# Substitutions in a nanobody against an SCP2 domain-containing protein

The target is an SCP2 domain-containing protein: MLTIEFPDDLISLSLYNVFNSRKDDKKFIKHAKDWNAKIVLHIEPFYPVTVIFEGSNIKFERKEYPEPDMKVKLHINTMLDIANERLNPFFAIEEGLMEIEGLGEDSGKIMRFYNIFVVSMQMIAQDPNVNYYEVNKDTR

The starting binder is a nanobody, numbered sequentially rather than by an antibody scheme: QLQLVESGGGLVQAGGSMRLSCAASGTLFGMTMGWHRQAPGKQRELVAKILEDRIDYDDSVKGRFTISRDNTKNTVYLQMNSLKVEDTAVYYCAARLVVNKDTIYWGQGTQVTVSS

The two are predicted to dock like this:
């Protein structure tokens, strides 16, 4: 069972909401469960946060961990372009629009990052009706 | 850690066609895949590379060679048409994580010999 701790800062809260919407999704659980990693995410111009994976628990801290397992940095506009599938994330990396450190030769980290962060953002961006704007039509 | 195994090489007459395959022991996700070749006494040179749907070819093979990938089989292909004697070389499959340009995984190579 995957547990996601409720955070106390706005950027982490946004990530919490995205991940929490997928807490019962088998694909999300597959990549998030049993991972032990500290991931710094810096979405400019906002402050950096650290997402902490501890097996079946995910938590957030409003700080840049000094020696993370991975650090990802991109501007909010780049993140939105990736989320809306206007920009392929690997092309963003090659063009320097998204900076990733700490991957080394471990394709498993990039696979987990993609399925946890990128896919989650894309699902929310491409189906807003799941969250807010497709109001229940049962009201009469 | 990632292992690449080439197949499909051999002897072919000039003007003929041949298809090379490269099976990977793991996912091609997030990888630039490519084919390189090394003729006797020459340096290994890039022939073609593919990242997602972005493809680049060496000028000497444009219009004759086609690189493709099948992510469900973790396999990359090189279709070689209108082969010339100058295409004779050992062909190597290569993989590089897009996030780590300093590390390239290589296959063992497969010989392609084009006879007149």
């Amino acid at each position: 069972m995957l547990t996601i701790e409720f955070p106390d800062d706005l950027i982490s809260l946004s990530l919490y909401n995205v991940f929490n919407s997928r807490k019962d999704d088998k694909k999300f659980i597959k990549h998030a469960k049993d991972w032990n990693a500290k991931i710094v995410l810096h979405i400019e111009p906002f402050y950096p946060v650290t997402v902490i994976f501890e097996g079946s628990n995910i938590k957030f801290e409003r700080k840049e961990y000094p020696e993370p397992d991975m650090k990802v940095k991109l501007h909010i506009n780049t993140m939105l372009d990736i989320a809306n599938e206007r920009l392929n994330p690997f092309f963003a990396i090659e063009e320097g629009l998204m900076e990733i450190e700490g991957l080394g030769e471990d394709s498993g980290k990039i696979m987990r990052f993609y399925n946890i962060f990128v896919v989650s953002m894309q699902m929310i961006a491409q189906d807003p009706n799941v969250n807010y704007y497709e109001v229940n039509k049962d009201t009469r | 850690q990632l292992q690449l195994v080439e197949s499909g090489g051999g002897l072919v007459q000039a003007g003929g066609s041949m298809r090379l395959s490269c099976a990977a022991s793991g996912t091609l996700f997030g990888m630039t895949m490519g084919w390189h070749r090394q003729a006797p006494g020459k340096q290994r040179e890039l022939v073609a590379k593919i990242l997602e749907d972005r493809i680049d070819y060496d000028d000497s093979v444009k219009g004759r060679f086609t690189i493709s990938r099948d992510n469900t089989k973790n396999t990359v292909y090189l279709q070689m048409n209108s082969l010339k004697v100058e295409d004779t070389a050992v062909y190597y499959c290569a993989a590089r994580l897009v996030v780590n340009k300093d590390t390239i995984y290589w296959g063992q190579g497969t010989q392609v010999t084009v006879s007149s």

All structures and binding outcomes here are computational predictions, and none has been measured.

## CDR2 beside the target's Phe90 and Phe91

The first candidate carries L51F in CDR2, where the binder's Leu51 rests against target Phe90, Phe91 and Glu94. The modelled interaction gets weaker, so the starting design remains the incumbent, the best design so far. The candidate cannot be placed reliably on the target. A phenyl ring may be too bulky here, but there are no contacts to confirm it.

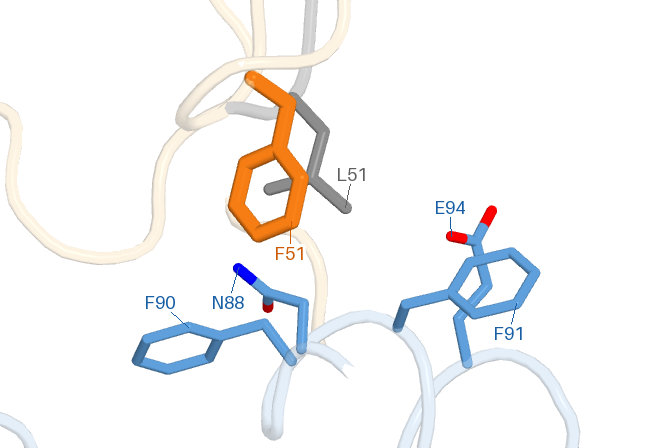
L51F near target Asn88, Phe90, Phe91 and Glu94, with the old side chain in gray, the new one in orange and target residues in blue. Here and below, any dashes link polar atoms that lie close in one sampled model; the text goes by what most predictions agree on, which may be fewer bonds.

## CDR3 and the target loop around Glu105

The next candidate combines L97F and V99T in CDR3. Binder Leu97 touches target Glu105, while Val99 lies against target Ile93 and Leu103. The pair is expected to enhance affinity, and both substitutions are carried forward.

Phe97 keeps the Glu105 contact and also reaches target Ile110. Thr99 retains valine's packing and adds a hydrogen bond to the backbone of target Gly104. Threonine has nearly the shape of valine, so it can supply a hydroxyl without needing more room. Either new contact could account for the gain.

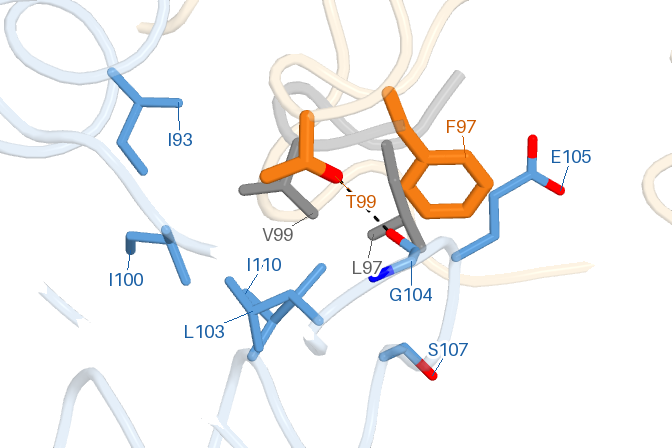
L97F and V99T among target Ile93, Ile100, Leu103, Gly104, Glu105, Ser107 and Ile110.

N100S and D102G come next. Binder Asn100 hydrogen-bonds to target Glu105, and Asp102 has no lasting contact with the target. Predicted affinity is essentially unchanged, and the incumbent stays. Ser100 preserves the hydrogen bond, while Gly102 still has no partner. Binder Thr103 engages Glu105 and Phe97 touches target Ser107, but binder Tyr105 loses its packing against Glu105. The contacts seem to be redistributed without net benefit.

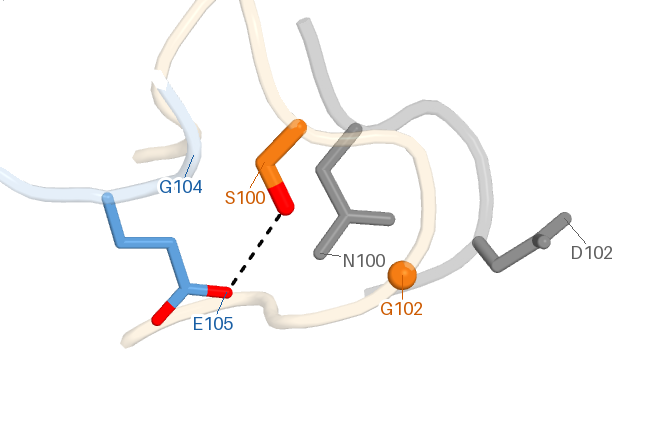
N100S and D102G with target Gly104 and Glu105.

Another candidate pairs D53F in CDR2 with Y105F in CDR3. Binder Asp53 only grazes target Phe91, whereas binder Tyr105 both lies against target Glu105 and hydrogen-bonds to it. Together they weaken the modelled interaction. Phe53 now meets Phe91, and binder Phe97 and Thr103 pick up contacts, but Phe105 has no hydroxyl to offer the glutamate. The lost bond may outweigh the additions, although a cost from Phe53 cannot be excluded.

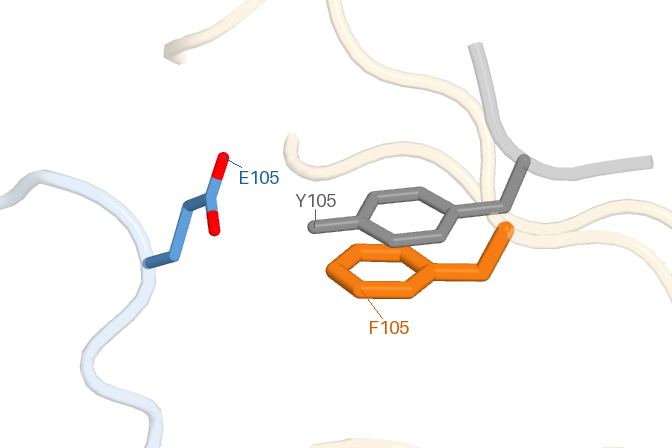
The binder's Y105F beside target Glu105.

F97K and T103R put two positive charges near target Glu105. Binder Phe97 sits against that glutamate and target Ile110, while binder Thr103 only brushes the glutamate. These substitutions are expected to reduce affinity. Lys97 hydrogen-bonds to the Glu105 backbone but gives up the ring's packing, Arg103 hardly reaches the target, and binder Tyr105 loses its packing too. Neither new charge forms a salt bridge, so there is probably little to repay the lost contact surface.

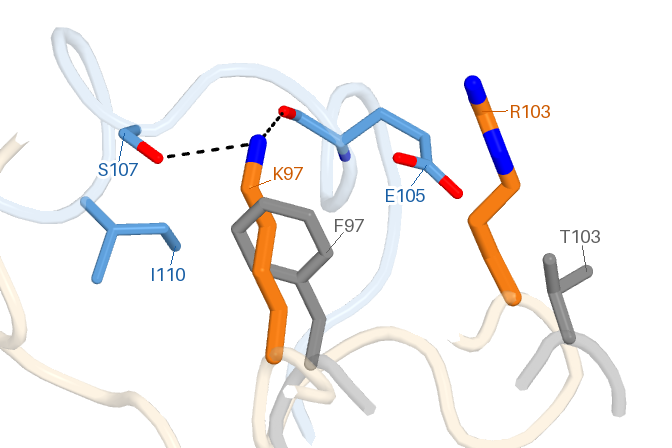
F97K and T103R near target Glu105, Ser107 and Ile110.

F97H, on its own, changes the same binder ring that lies against target Glu105 and Ile110. The modelled interaction gets weaker. His97 touches both of those residues, so the contacts alone do not explain the difference. Histidine is smaller and more polar than phenylalanine, and a preference for a large nonpolar ring would also fit the leucine and lysine results.

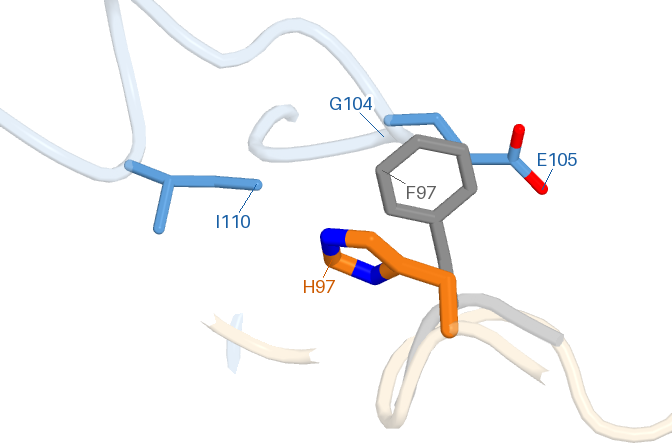
F97H beside target Gly104, Glu105 and Ile110.

## Polar contacts of CDR2 and CDR3

In CDR2, E52S and R54V replace two charged residues. Binder Glu52 rests against target Asn88, Phe90 and Phe91, while Arg54 touches Phe91 and forms a salt bridge with target Glu95. Predicted affinity falls. Ser52 makes only glancing contact with Asn88 and Phe90, and Val54 keeps Phe91 but cannot pair with Glu95. Binder Arg96 gains some packing against target Glu94, apparently too little to offset shortening both side chains.

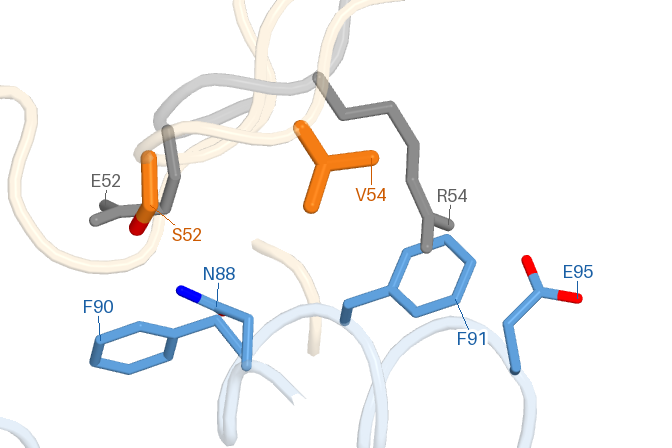
E52S and R54V with target Asn88, Phe90, Phe91 and Glu95.

The following candidate carries R54G and N100D. These replace binder Arg54, the partner of target Phe91 and Glu95, and binder Asn100, which hydrogen-bonds to target Glu105. The modelled interaction becomes much weaker, and no dependable binding arrangement emerges. Chemistry suggests two possible causes: glycine removes the whole arginine side chain, and aspartate brings a negative charge close to a glutamate.

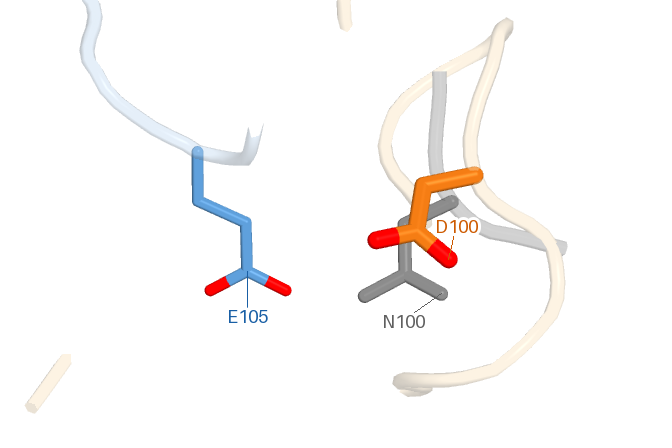
N100D near target Glu105, with the candidate overlaid on the incumbent's pose.

T99V and N100H alter neighbouring CDR3 residues. Binder Thr99 contacts target Ile93 and Leu103 and bonds to the Gly104 backbone, while Asn100 bonds to target Glu105. The combination is expected to reduce affinity. Val99 keeps the nonpolar contacts and His100 leans on Gly104, but both hydrogen bonds disappear. Binder Phe97 and Tyr105 also stop packing against Glu105, although Val98 gains target Glu94. A looser hold on the target loop is the likely cost.

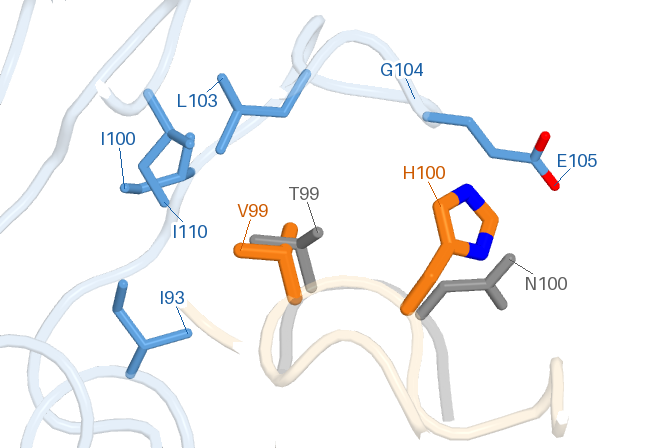
T99V and N100H among target Ile93, Ile100, Leu103, Gly104, Glu105 and Ile110.

## Around the target's Glu94 and Asn88

T32V is a single substitution in CDR1, where binder Thr32 lies just within reach of target Glu94. The modelled interaction gets stronger, and Val32 joins the incumbent. Valine touches Glu94 as lightly as threonine does, so the contacts offer no explanation. Exchanging a hydroxyl for a methyl group might help the nanobody's own loops settle, but that is conjecture.

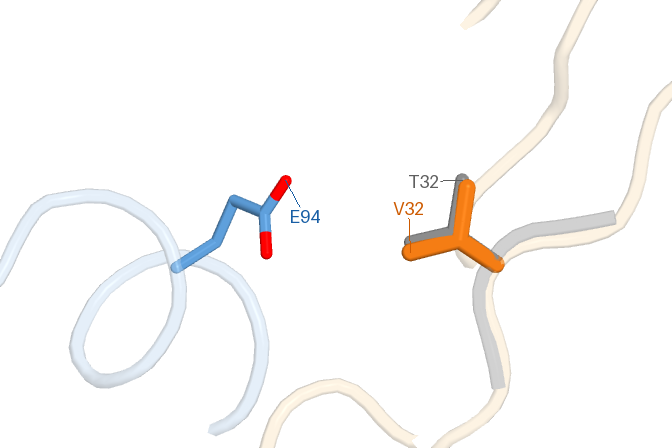
T32V beside target Glu94.

E52S now appears with N100A. In the incumbent, binder Glu52 lies against target Asn88, Phe90 and Phe91, and Asn100 touches and hydrogen-bonds to target Glu105. This pair is expected to enhance affinity, and both substitutions are kept.

Ser52 forms a hydrogen bond with Asn88, Ala100 fits against target Gly104, and binder Val98 gains contact with target Glu94. Small side chains may let the loops sit more comfortably, though neither substitution can take the credit alone. Binder Arg54 loses its salt bridge to target Glu95, so that bridge appears dispensable, as does the hydrogen bond from position 100. Notice that E52S also occurs in a candidate with lower predicted affinity: the result of a pair says little about either member.

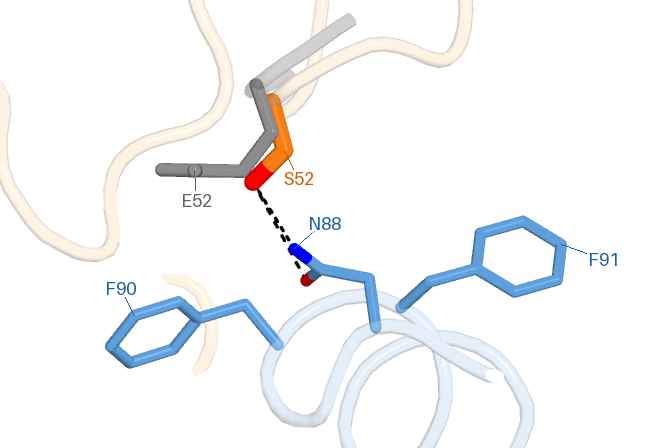
E52S near target Asn88, Phe90 and Phe91.

## The target helix bearing Phe90 and Glu94

G30A and V98L each add one carbon to the binder. Gly30 skims target Phe90, and Val98 sits against target Phe90, Ile93 and Glu94. Predicted affinity drops sharply. Ala30 gains contacts with Phe90 and target Ile110, and Leu98 keeps all of valine's partners. Elsewhere, however, binder Phe97, Thr99 and Ala100 lose their packing against target Ile110, Ile93 and Gly104, respectively. Extra bulk at one or both positions probably displaces CDR3.

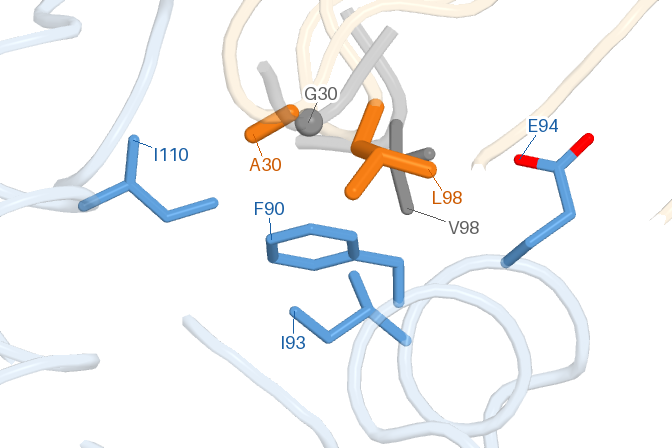
G30A and V98L with target Phe90, Ile93, Glu94 and Ile110.

Back in CDR2, S52D and R54T replace the serine that bonds to target Asn88 and the arginine that lies against target Phe91. The result is a much weaker modelled interaction. Asp52 still bonds to Asn88 and also presses against it, but Thr54 scarcely reaches Phe91. Binder Leu51 loses Phe91 as well, and Ala100 loses target Gly104.

Uncovering Phe91 may contribute here, as may the added negative charge near an acidic helix. Every candidate that replaces Arg54 has lower predicted affinity, although each carries a second substitution.

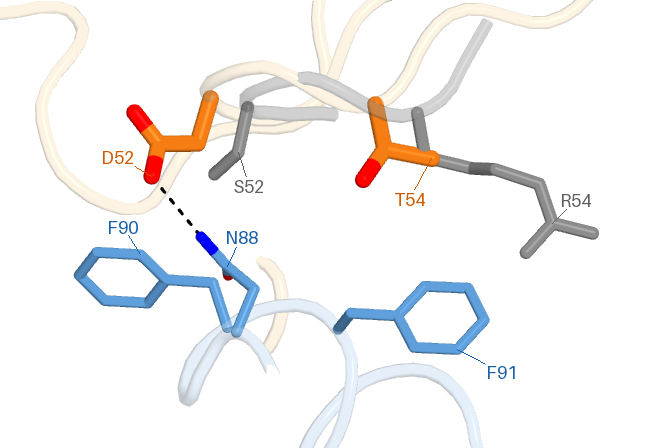
S52D and R54T beside target Asn88, Phe90 and Phe91.

L51F is next combined with S52N. Binder Leu51 contacts target Phe90, Phe91 and Glu94, and Ser52 has its hydrogen bond to target Asn88. The candidate is expected to reduce affinity greatly, and its position on the target is too uncertain to assign contacts. Both candidates with Phe51 share that uncertainty, which suggests that the ring fits poorly, though Asn52 may add to the cost.

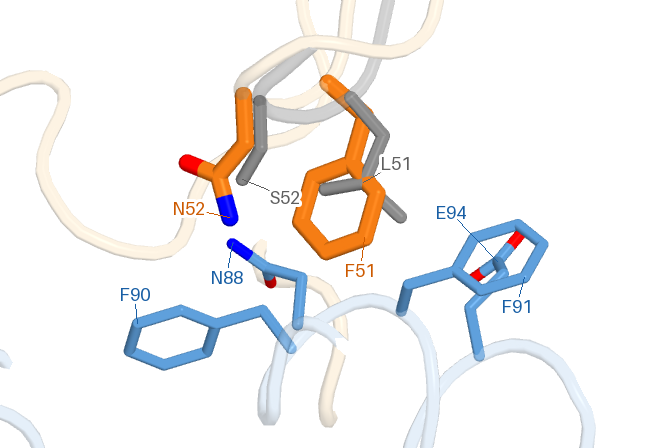
L51F and S52N near target Asn88, Phe90, Phe91 and Glu94.

R96K and Y105I change the two ends of CDR3. Binder Arg96 forms a salt bridge with target Glu94, and binder Tyr105 rests against and bonds to target Glu105. The modelled interaction gets far weaker. Neither Lys96 nor Ile105 holds a steady contact. Binder Thr99 and Ala100 lose packing, and Lys101 loses its hydrogen bond to the Glu94 backbone.

In CDR2, Ser52 gains target Phe91 and Arg54 forms salt bridges with target Glu94 and Glu95, evidently without compensating. Lysine keeps arginine's charge but lacks its reach and its broad guanidinium group, which may matter here alongside the loss of tyrosine.

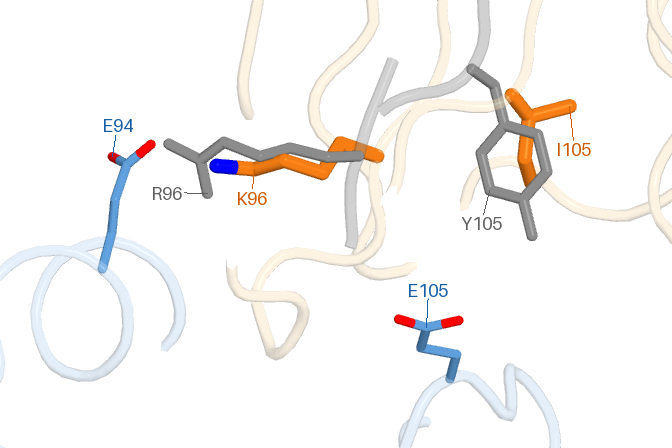
R96K and Y105I with target Glu94 and Glu105.

## CDR1 and the patch around the target's Met111

F29P and V32N both fall in CDR1. Binder Phe29 nestles among target Phe90, Ile110, Met111 and Tyr114, while Val32 has only marginal contact with target Glu94. A large reduction in affinity is expected, and the model finds no convincing placement for the binder. Proline probably cannot fill this hydrophobic patch as a phenyl ring does, and it also restricts the backbone. The polar Asn32 may carry a penalty of its own.

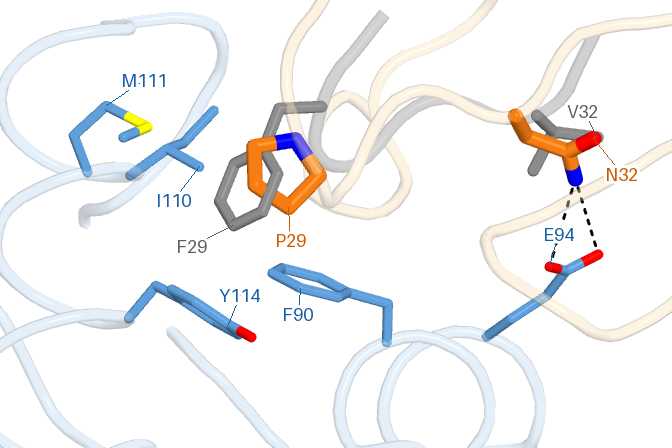
F29P and V32N among target Phe90, Glu94, Ile110, Met111 and Tyr114.

## The whole interface

The best design of the series carries T32V, E52S, L97F, V99T and N100A: QLQLVESGGGLVQAGGSMRLSCAASGTLFGMVMGWHRQAPGKQRELVAKILSDRIDYDDSVKGRFTISRDNTKNTVYLQMNSLKVEDTAVYYCAARFVTAKDTIYWGQGTQVTVSS

Its modelled interaction is much stronger than that of the starting design, and the interface is predicted with moderate confidence.

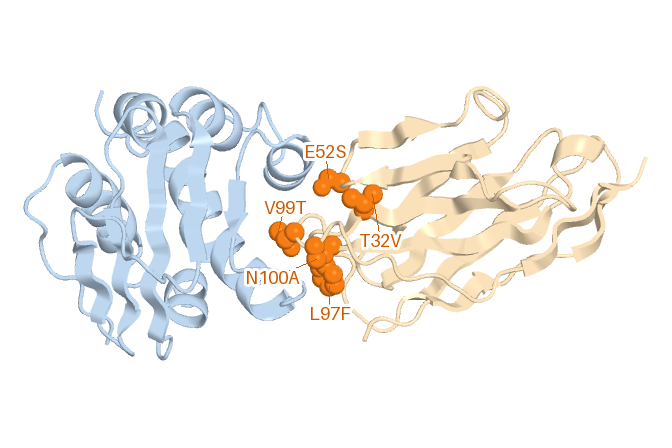
The final complex, with the target in pale blue, the binder in pale orange and side chains that differ from the start as orange spheres.

The predictions favor a binder that covers the target's hydrophobic helical surface with nonpolar side chains of matching size. That means an aromatic ring at binder position 29 against target Phe90, Ile110, Met111 and Tyr114, leucine at 51 against Phe90 and Phe91, phenylalanine at 97 reaching Ile110, and a compact valine at 98 against Phe90 and Ile93. Single substitutions support the choices at 51 and 97, as well as valine at 32. The other preferences are inferred from pairs.

Around that surface, the favored polar residues each have a specific partner. Binder Arg96 pairs with target Glu94, and binder Tyr105 bonds to target Glu105. The small hydroxyl side chains of binder Thr99 and Ser52 bond to the target's Gly104 backbone and Asn88, respectively. The predictions also favor keeping the long Arg54 against target Phe91 and a small, uncharged residue at binder position 100.

They disfavor extra bulk at binder position 51, enlarging positions 30 and 98 together, a polar or charged residue at 97, and combinations that remove Phe29, Arg54, Arg96 or Tyr105. A new contact is not enough by itself, since several candidates add one while losing others and fall in predicted affinity.